# Editing a nanobody against an Hsp90 ATPase activator homologue domain

A phenylalanine on one of the target's helices is the landmark of this site, which is bordered by a glycine-rich loop and a cluster of aromatic and aliphatic side chains. The target is an Activator of Hsp90 ATPase homologue 1/2-like C-terminal domain-containing protein from the Microgenomates group, and the binder is a nanobody (VHH). All structures and outcomes here come from prediction, and no affinity has been measured.

Target sequence: MRQTYLINSPISKVWKALVDPKQIDAWGGGPSKMSDEVGFKFTLWGSQIFGKNLLVSKHKKLVQEWWSGKDRWDEPSTTTFSLSEENGKTKLELVHENVPEKNAKDINSGWKDFYLGPLKQLLEQK

Starting nanobody: QVQLVESGGGLVQPGRSLRLSCAASGYPFDLEPNAWYRQAPGKQRELVASIGGDGPLRYADSVKGRFTISRDNGKNTVYLQMNSLKPEDTAVYYCNVIWLGYWGQGTQVTVSS

The two are predicted to dock like this:
């Protein structure tokens, strides 16, 4: 699945909102354990989301092995966040691959409703 | 095995209030109902309100100022206080545990004269 967000915030703040536990907790993804280190094993929403950082290119790209729910999937999914500047804003592209078909609709809605939507809202609040 | 039970729906006149409850039982940890959705006939299910893991509240624009989501610590229960109800609020209301894909049976709210 693919989603694109145009966020009225600098790339550095969007990046921090993806990898800094304090920012993640602030937009509603907590309790969280996260970092910007390759190989870091992360958790979000306590343990409902978990995985591992596979590639970290600061302010450009974050690739993660990604799971929803404890022991529900036979294989990990892969998330890719790609950041770029567009007209003074940050373009964030999400690609989420290898999601089990039965979960895909709910996971796709979850990105908008609980993850990247709230992340955008936090960064754009005045 | 996770079970979500919504309650508190009913038929009410415009301008009145209802309080919905959602109780979760089953799997013993990290299980907190934390979102309300609704689905009107012929429409897609939409997010109404959510409460983030550390407490941030979110509301659909159509319900801001009228609806309040809250949580009862220690009871695995989430509430939706619905004030100043309008006919457009008529729907089946569902609670949800974010990311786990568990849904209750829903509770019907009907707002009409």
């Amino acid at each position: 699945m693919r989603q694109t967000y145009l966020i009225n915030s600098p790339i550095s703040k969007v990046w921090k909102a993806l990898v800094d536990p304090k920012q993640i907790d602030a937009w509603g993804g907590g309790p969280s354990k996260m970092s910007d280190e390759v190989g870091f094993k992360f958790t979000l929403w306590g343990s409902q989301i978990f995985g591992k950082n596979l590639l970290v290119s600061k302010h450009k790209k974050l690739v993660q092995e990604w799971w929803s729910g404890k022991d529900r999937w036979d294989e990990p999914s892969t998330t890719t966040f790609s950041l770029s500047e567009e007209n003074g804003k940050t373009k964030l592209e999400l690609v989420h691959e290898n999601v089990p078909e039965k979960n895909a609709k709910d996971i796709n809605s979850g990105w908008k409703d609980f993850y990247l939507g709230p992340l955008k809202q936090l960064l754009e609040q005045k | 095995q996770v079970q979500l039970v919504e309650s508190g729906g009913g038929l009410v006149q415009p301008g009145r209030s209802l309080r919905l409850s959602c109780a979760a039982s089953g799997y013993p940890f990290d299980l907190e109902p934390n979102a309300w959705y609704r689905q009107a006939p012929g429409k897609q299910r939409e997010l109404v309100a959510s409460i983030g893991g550390d407490g941030p509240l979110r509301y659909a624009d159509s319900v801001k100022g009228r609806f309040t989501i809250s949580r009862d610590n220690g009871k695995n229960t989430v509430y939706l206080q619905m004030n100043s109800l309008k006919p457009e609020d008529t729907a089946v209301y569902y609670c949800n545990v974010i990311w786990l894909g568990y849904w209750g049976q829903g509770t019907q709210v009907t707002v009409s004269s």

Numbering is sequential along each chain, not by an antibody scheme. The landmark, target Phe114, is initially surrounded by binder Ala35, Tyr37, Leu47, Ser50 and Ile98. Binder Trp99 lies among target Trp45, Ile49, Trp66, Ile107, Gly110, Phe114 and Tyr115. Every edit is to the binder, and each mutant is built on and compared with the reference, the best design up to that point.

## 1. p.Pro33Leu and p.Asp54Gly

This mutant is computed to be favorable and becomes the reference. In CDR1, Pro33 has no lasting contact, whereas leucine rests against target Trp45 and Phe114. In CDR2, Asp54 sits beside the like-charged target Asp25, while glycine only grazes target Gly30 and Pro31. Added hydrophobic burial and relief of repulsion are both plausible contributions.

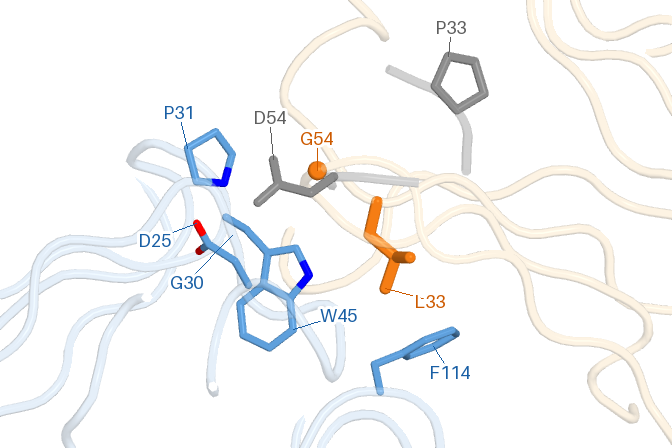
Edits p.Asp54Gly and p.Pro33Leu with target Asp25, Trp45 and Phe114, showing old side chains in gray, new ones in orange and target residues in blue. Dashes in these pictures mark polar contacts in a single prediction; a bond that most other predictions lack is treated as absent in the text.

## 2. p.Glu32Asp

The calculation finds essentially no change, and the reference stands. Glu32 in CDR1 skims target Trp45 and Gln48, and the shorter aspartate settles against Gln48. Binder Leu33 and Arg58 gain hydrogen bonds, but contacts made by binder Ala35, Leu47 and Gly53 lapse, so the shifts may cancel.

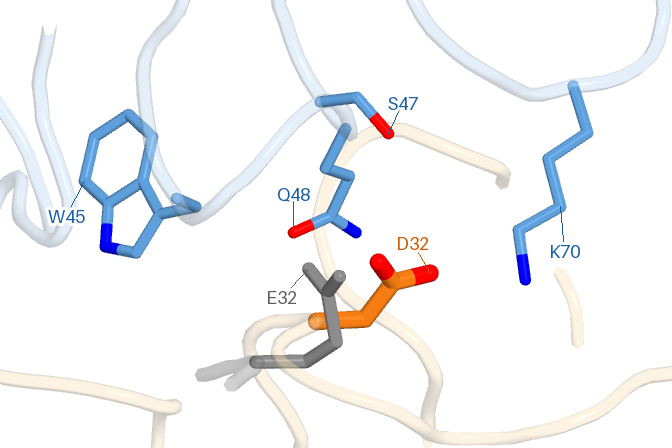
Edit p.Glu32Asp with target Trp45, Ser47, Gln48 and Lys70.

## 3. p.Glu32Thr and p.Arg58Val

A large predicted loss follows, and neither edit is kept. Thr32 lies against target Gln48, much as aspartate does. In CDR2, Arg58 hydrogen-bonds to the backbone of target Trp27 and leans on Pro118, whereas valine holds no contact. The pose shifts, and binder Gly53 loses its backbone bond to target Gly28. Removing arginine is the likelier cause, though it is not isolated here.

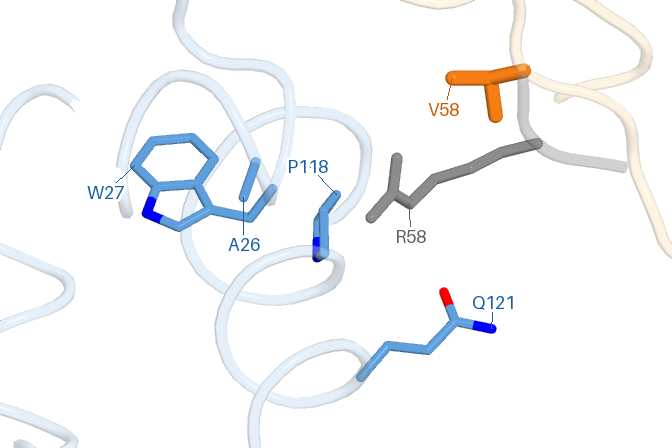
Edit p.Arg58Val with target Ala26, Trp27, Pro118 and Gln121.

## 4. p.Ser50Asn and p.Ile98Glu

The pair is strongly disfavored by the calculation and is dropped. Ser50 in CDR2 and Ile98 in CDR3 both flank target Phe114, and the mutant cannot be placed reliably on the target. A larger polar group and a carboxylate probably make poor neighbors for that nonpolar ring.

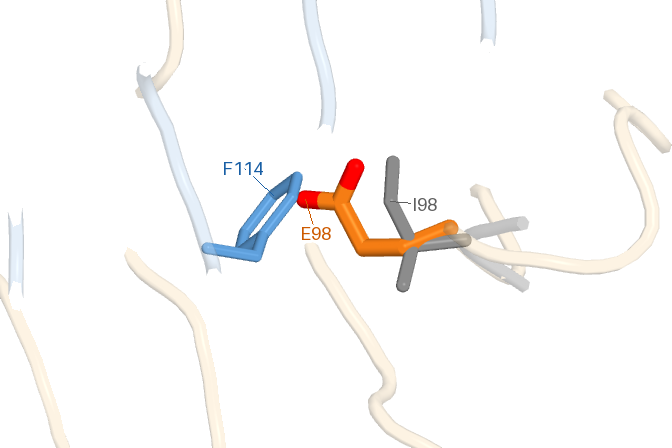
Edit p.Ile98Glu beside target Phe114, with the mutant overlaid on the reference pose.

## 5. p.Ala35Trp and p.Leu100Trp

These edits are predicted to diminish binding sharply and are discarded. Ala35 in CDR1 abuts target Phe114, while Leu100 in CDR3 brushes target Gln48, Gly69 and Arg72. No dependable binding mode emerges with the two tryptophans. Crowding where only a methyl group stood is a reasonable guess, but either edit could be responsible.

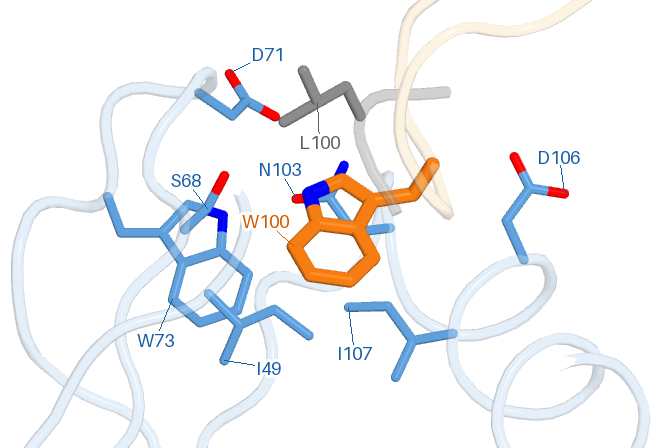
Edit p.Leu100Trp with target Ile49, Ser68, Asp71, Trp73 and Ile107.

## 6. p.Leu33Glu and p.Gly53Asp

The result is a large predicted loss, so the reference is retained. Leu33 covers target Trp45 and Phe114, and Gly53 in CDR2 bonds backbone to backbone with target Gly28. The mutant's placement is uncertain. Glutamate would bring charge into an aromatic patch, and aspartate may hinder the close approach that glycine allows.

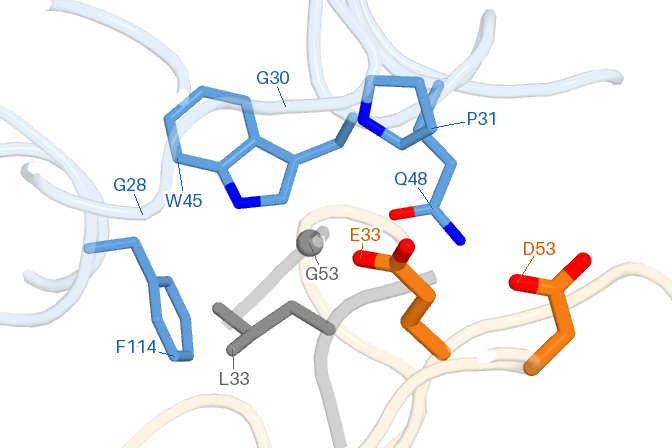
Edits p.Leu33Glu and p.Gly53Asp with target Gly28, Trp45 and Phe114.

## 7. p.Arg58Tyr

This edit is computed to be unfavorable and is not adopted. Tyrosine replaces neither arginine's bond to the target Trp27 backbone nor its contact with Pro118, and binder Gly53 and Pro56 lose hold of target Gly28. This single edit shows that position 58 matters, probably because a long, flexible hydrogen-bond donor can reach the target backbone.

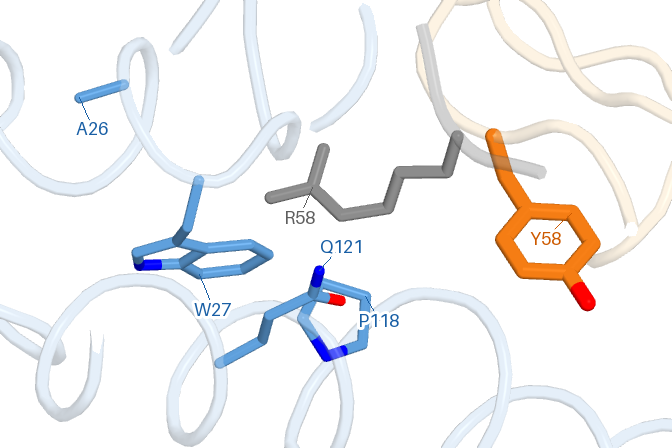
Edit p.Arg58Tyr with target Ala26, Trp27, Pro118 and Gln121.

## 8. p.Ile98Val and p.Leu100Glu

Together these CDR3 edits are predicted to boost binding, and both enter the reference. Val98 keeps isoleucine's contact with target Phe114 and adds a backbone hydrogen bond to Gln48. Glu100 trades leucine's glancing contacts for a hydrogen bond to target Ser68, which plausibly suits this polar rim.

Binder Leu33 also gains a backbone bond to target Gln48, and binder Arg58 switches from the backbone of target Trp27 to that of Asp113. Binder Ala35 loosens from Phe114, and the bond from binder Gly53 to target Gly28 disappears. Neither edit can be credited alone.

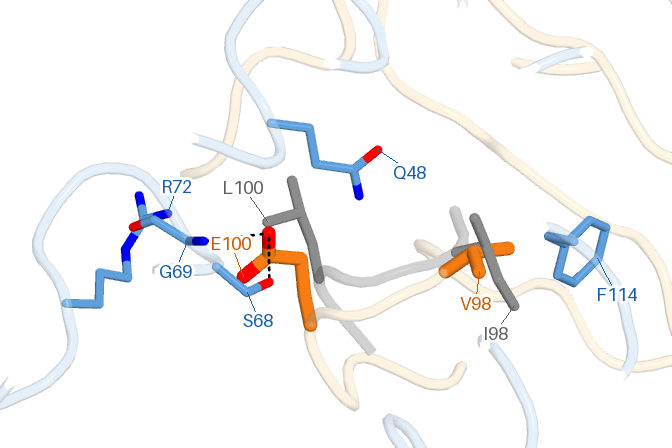
Edits p.Leu100Glu and p.Ile98Val with target Gln48, Ser68, Gly69, Arg72 and Phe114.

## 9. p.Tyr27Gln and p.Ala35Val

The calculation disfavors this CDR1 pair, which is set aside. Binder Tyr27 lightly touches target Gln48, and glutamine meets target Asp71 just as faintly. Val35 contacts target Phe114 more fully than alanine does. These contacts do not explain the loss.

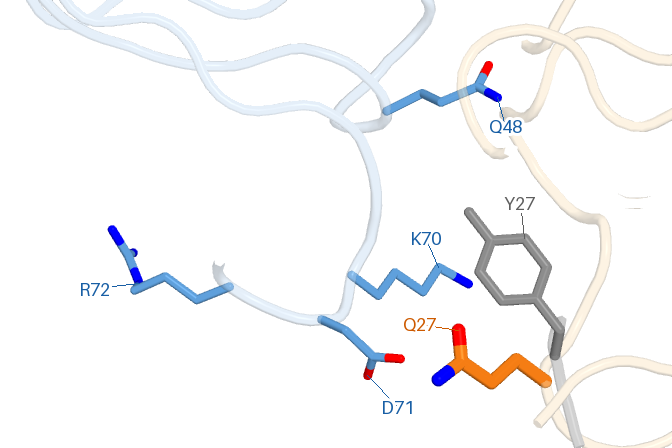
Edit p.Tyr27Gln with target Gln48, Lys70, Asp71 and Arg72.

## 10. p.Leu31Ile and p.Leu33Ile

Predicted binding is about the same, and both CDR1 leucines stay. Leu31 skims target Trp45, whereas Ile31 rests on target Pro31 and Gly46. Ile33 reproduces leucine's contacts with target Trp45, Phe114 and Gln48, although binder Tyr37 loses Phe114. Either aliphatic shape appears to be tolerated.

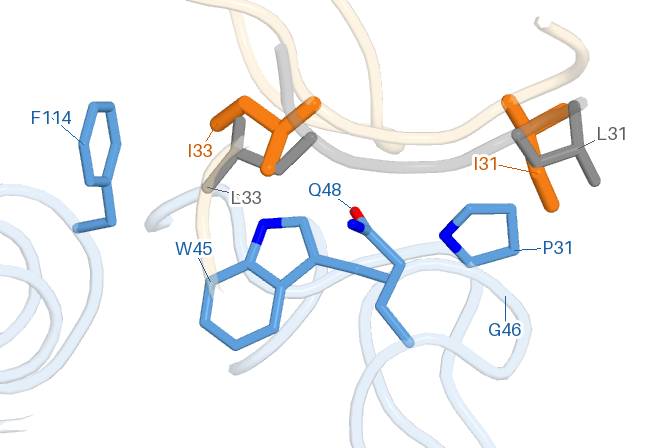
Edits p.Leu33Ile and p.Leu31Ile with target Pro31, Trp45, Gly46, Gln48 and Phe114.

## 11. p.Pro56Leu and p.Tyr102Lys

This mutant is computed to be neutral and is not carried forward. Like proline, Leu56 in CDR2 makes only marginal contact near target Gly28. In CDR3, Tyr102 has no steady partner, while lysine forms a salt bridge with target Asp71. Binder Glu32 and Arg58 also change partners. The new ion pair brings no net benefit, perhaps because water competes for both charges.

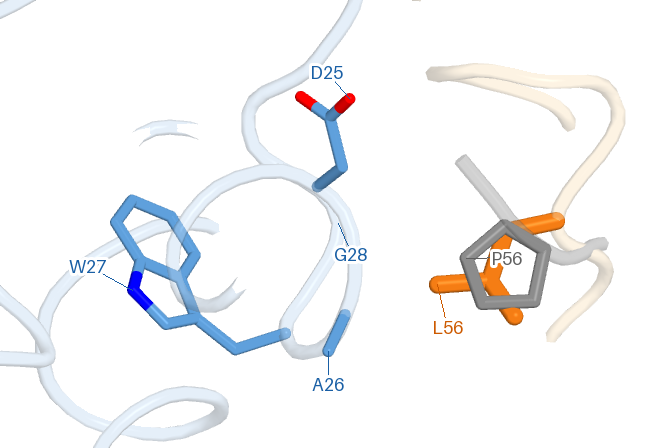
Edit p.Pro56Leu with target Asp25, Ala26, Trp27 and Gly28.

## 12. p.Ala35Val and p.Trp99Asn

The combination is computed to be highly unfavorable and is rejected. Trp99 in CDR3 fills a pocket lined by target Trp45, Ile49, Trp66, Ile107, Gly110, Trp111 and Tyr115, and its backbone bonds to Ser68. The mutant has no trustworthy pose. Val35, beside target Phe114, accompanies a smaller loss in mutant 9, which points toward the small, polar Asn99 as the main problem.

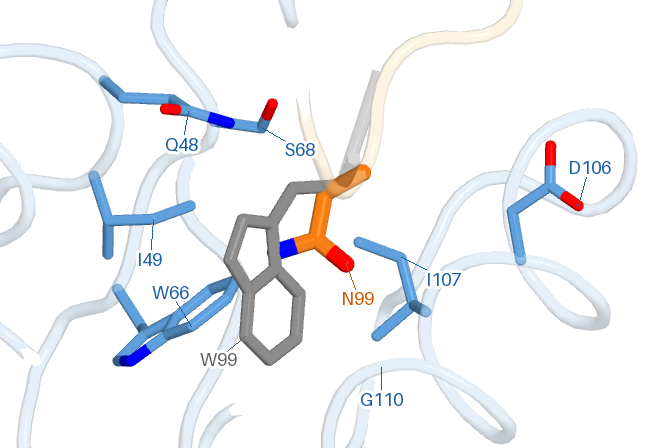
Edit p.Trp99Asn with target Ile49, Trp66, Ser68, Ile107 and Gly110.

## 13. p.Val98His and p.Trp99Val

A steep predicted loss rules out this pair. The reference contacts of Val98 with target Gln48 and Phe114, and of Trp99 with the pocket, give way to an unresolved binding mode. Valine is hydrophobic but probably too small to replace an indole, and histidine may fit poorly beside Phe114.

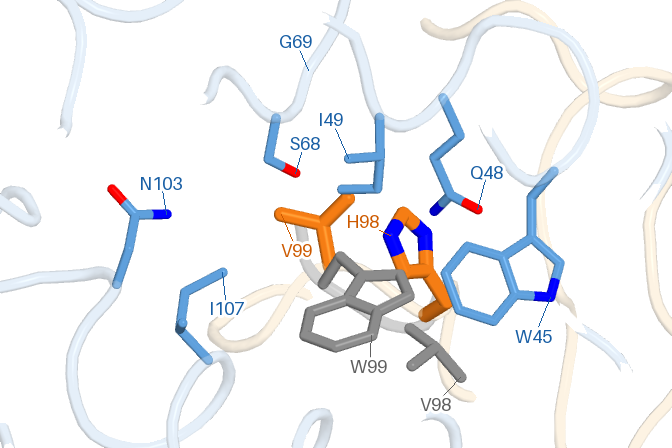
Edits p.Trp99Val and p.Val98His with target Trp45, Gln48, Ile49 and Ile107, with the mutant overlaid on the reference pose.

## 14. p.Trp99His and p.Tyr102Glu

The calculation heavily disfavors this mutant, leaving the reference in place. Tyr102 has no regular contact to lose, while Trp99 has the whole pocket, and the mutant is not docked with confidence. Histidine is aromatic but smaller and more polar than tryptophan. Glu102 might also repel target Asp71, which lysine reaches in mutant 11.

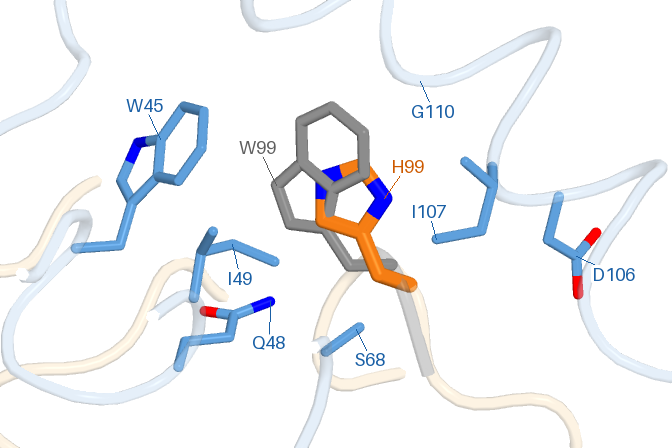
Edit p.Trp99His with target Trp45, Ile49, Ser68, Ile107 and Gly110.

## 15. p.Ser50Phe and p.Gly55Ala

These CDR2 edits are predicted to diminish binding and are not retained. Phe50 contacts target Phe114, as serine does. Gly55 grazes target Gly30, whereas alanine lies against Gly28. Target Gln48 gains contact with binder Glu100 and loses it with Glu32. The contacts offer no clear cause, though added bulk at either position could strain the fit.

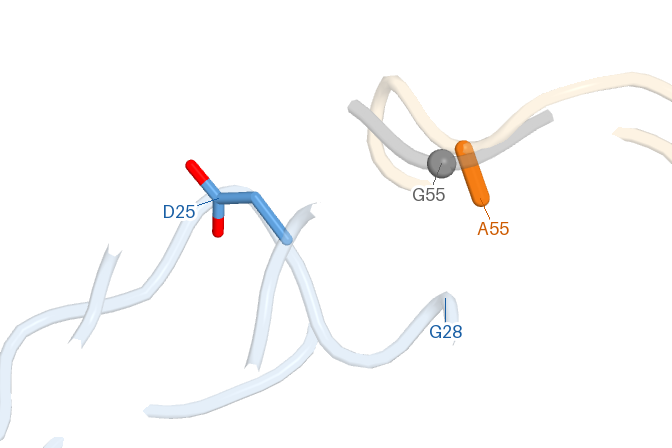
Edit p.Gly55Ala with target Asp25 and Gly28.

## 16. p.Glu32Asp

Here the edit gives a predicted gain and joins the reference. Both glutamate and aspartate lie against target Gln48 and form a salt bridge with Lys70, so the contacts alone do not account for it. The same edit is neutral in mutant 2, before Val98 and Glu100 are present and with no steady bridge to Lys70. The shorter side chain may hold that bridge with less loss of flexibility.

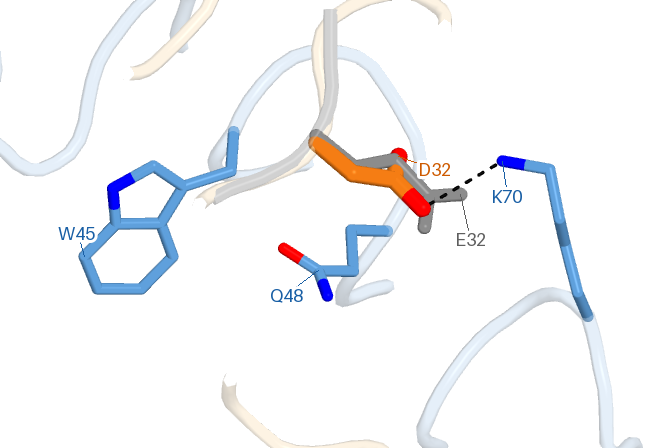
Edit p.Glu32Asp with target Trp45, Gln48 and Lys70.

## 17. p.Arg58Leu and p.Val98Leu

Binding is predicted to diminish greatly, and both edits are dropped. Leu58 loses arginine's bond to the target Asp113 backbone and finds no substitute. Leu98 touches target Gly110 and Phe114 but lacks valine's backbone bond to Gln48. Mutant 7 supports a role for the missing arginine, though Leu98 may add to the cost.

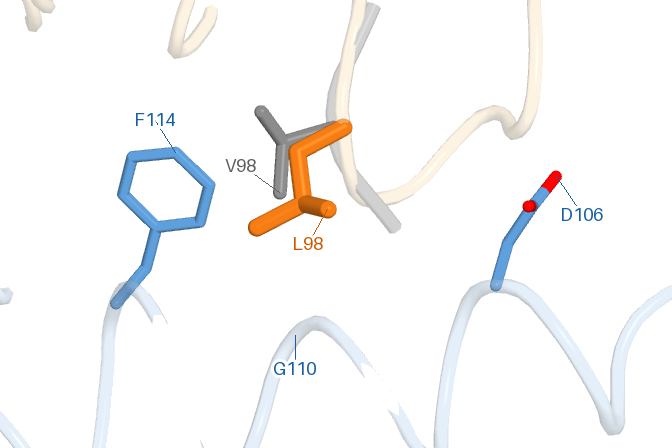
Edit p.Val98Leu with target Asp106, Gly110 and Phe114.

## 18. p.Gly52Asn and p.Pro56Tyr

The calculation favors this CDR2 pair, making it the reference. Gly52 has no lasting contact, whereas asparagine hydrogen-bonds to the backbones of target Gly28 and Gly30. Tyr56 lies against target Trp27 and Gly28, where proline only skims the surface. Binder Leu31 also gains contact with target Pro31, and Asp32 a hydrogen bond to Gln48. A glycine-rich loop leaves its backbone accessible, which plausibly suits both an amide and a flat ring.

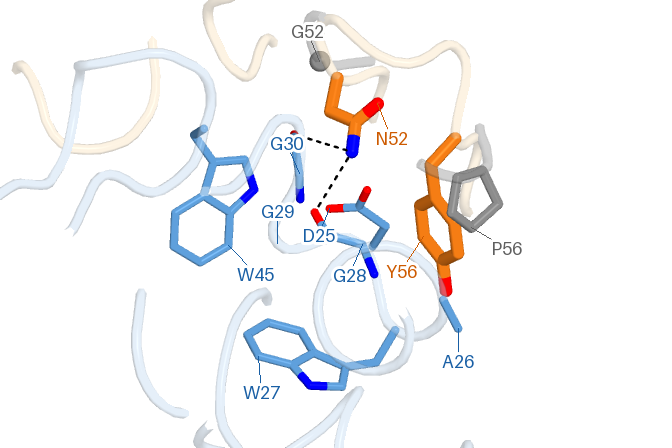
Edits p.Pro56Tyr and p.Gly52Asn with target Trp27, Gly28, Gly29 and Gly30.

## What the target wants from a binder

Mutant 18 is the best design overall, with a confidently modelled interface and a large predicted gain over the start. It carries p.Glu32Asp, p.Pro33Leu, p.Gly52Asn, p.Asp54Gly, p.Pro56Tyr, p.Ile98Val and p.Leu100Glu.

Final nanobody: QVQLVESGGGLVQPGRSLRLSCAASGYPFDLDLNAWYRQAPGKQRELVASINGGGYLRYADSVKGRFTISRDNGKNTVYLQMNSLKPEDTAVYYCNVVWEGYWGQGTQVTVSS

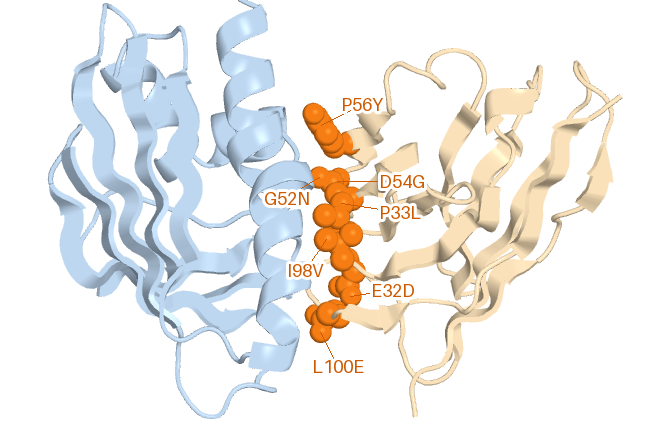
The whole final complex, with the target in pale blue, the binder in pale orange and side chains that differ from the start as orange spheres.

The predictions favor a hydrophobic center. Binder Trp99 fills the pocket around target Trp45, Ile49 and Trp66, and every mutant replacing it fares far worse, although each has a second edit. Target Phe114 is best served by leucine or isoleucine at binder position 33, valine at 98 and small residues at 35 and 50, alongside framework Tyr37 and Leu47.

At the rim, the predictions favor well-placed polar groups. Binder Arg58 reaches the backbone of target Asp113, Asp32 engages target Gln48 and Lys70, and the backbones of Leu33 and Val98 also bond to Gln48. Binder Asn52 and Tyr56 cover the glycine-rich loop. Glu100 is retained, though it ends up against target Gly69 without its earlier bond to Ser68.

The calculations argue against shrinking Trp99, replacing Arg58 with a hydrophobic or aromatic residue, and putting charge or extra bulk beside target Phe114. They also suggest keeping acidic groups away from target Asp25. Most of these lessons rest on paired edits, so they apply more firmly to the combinations than to any single residue.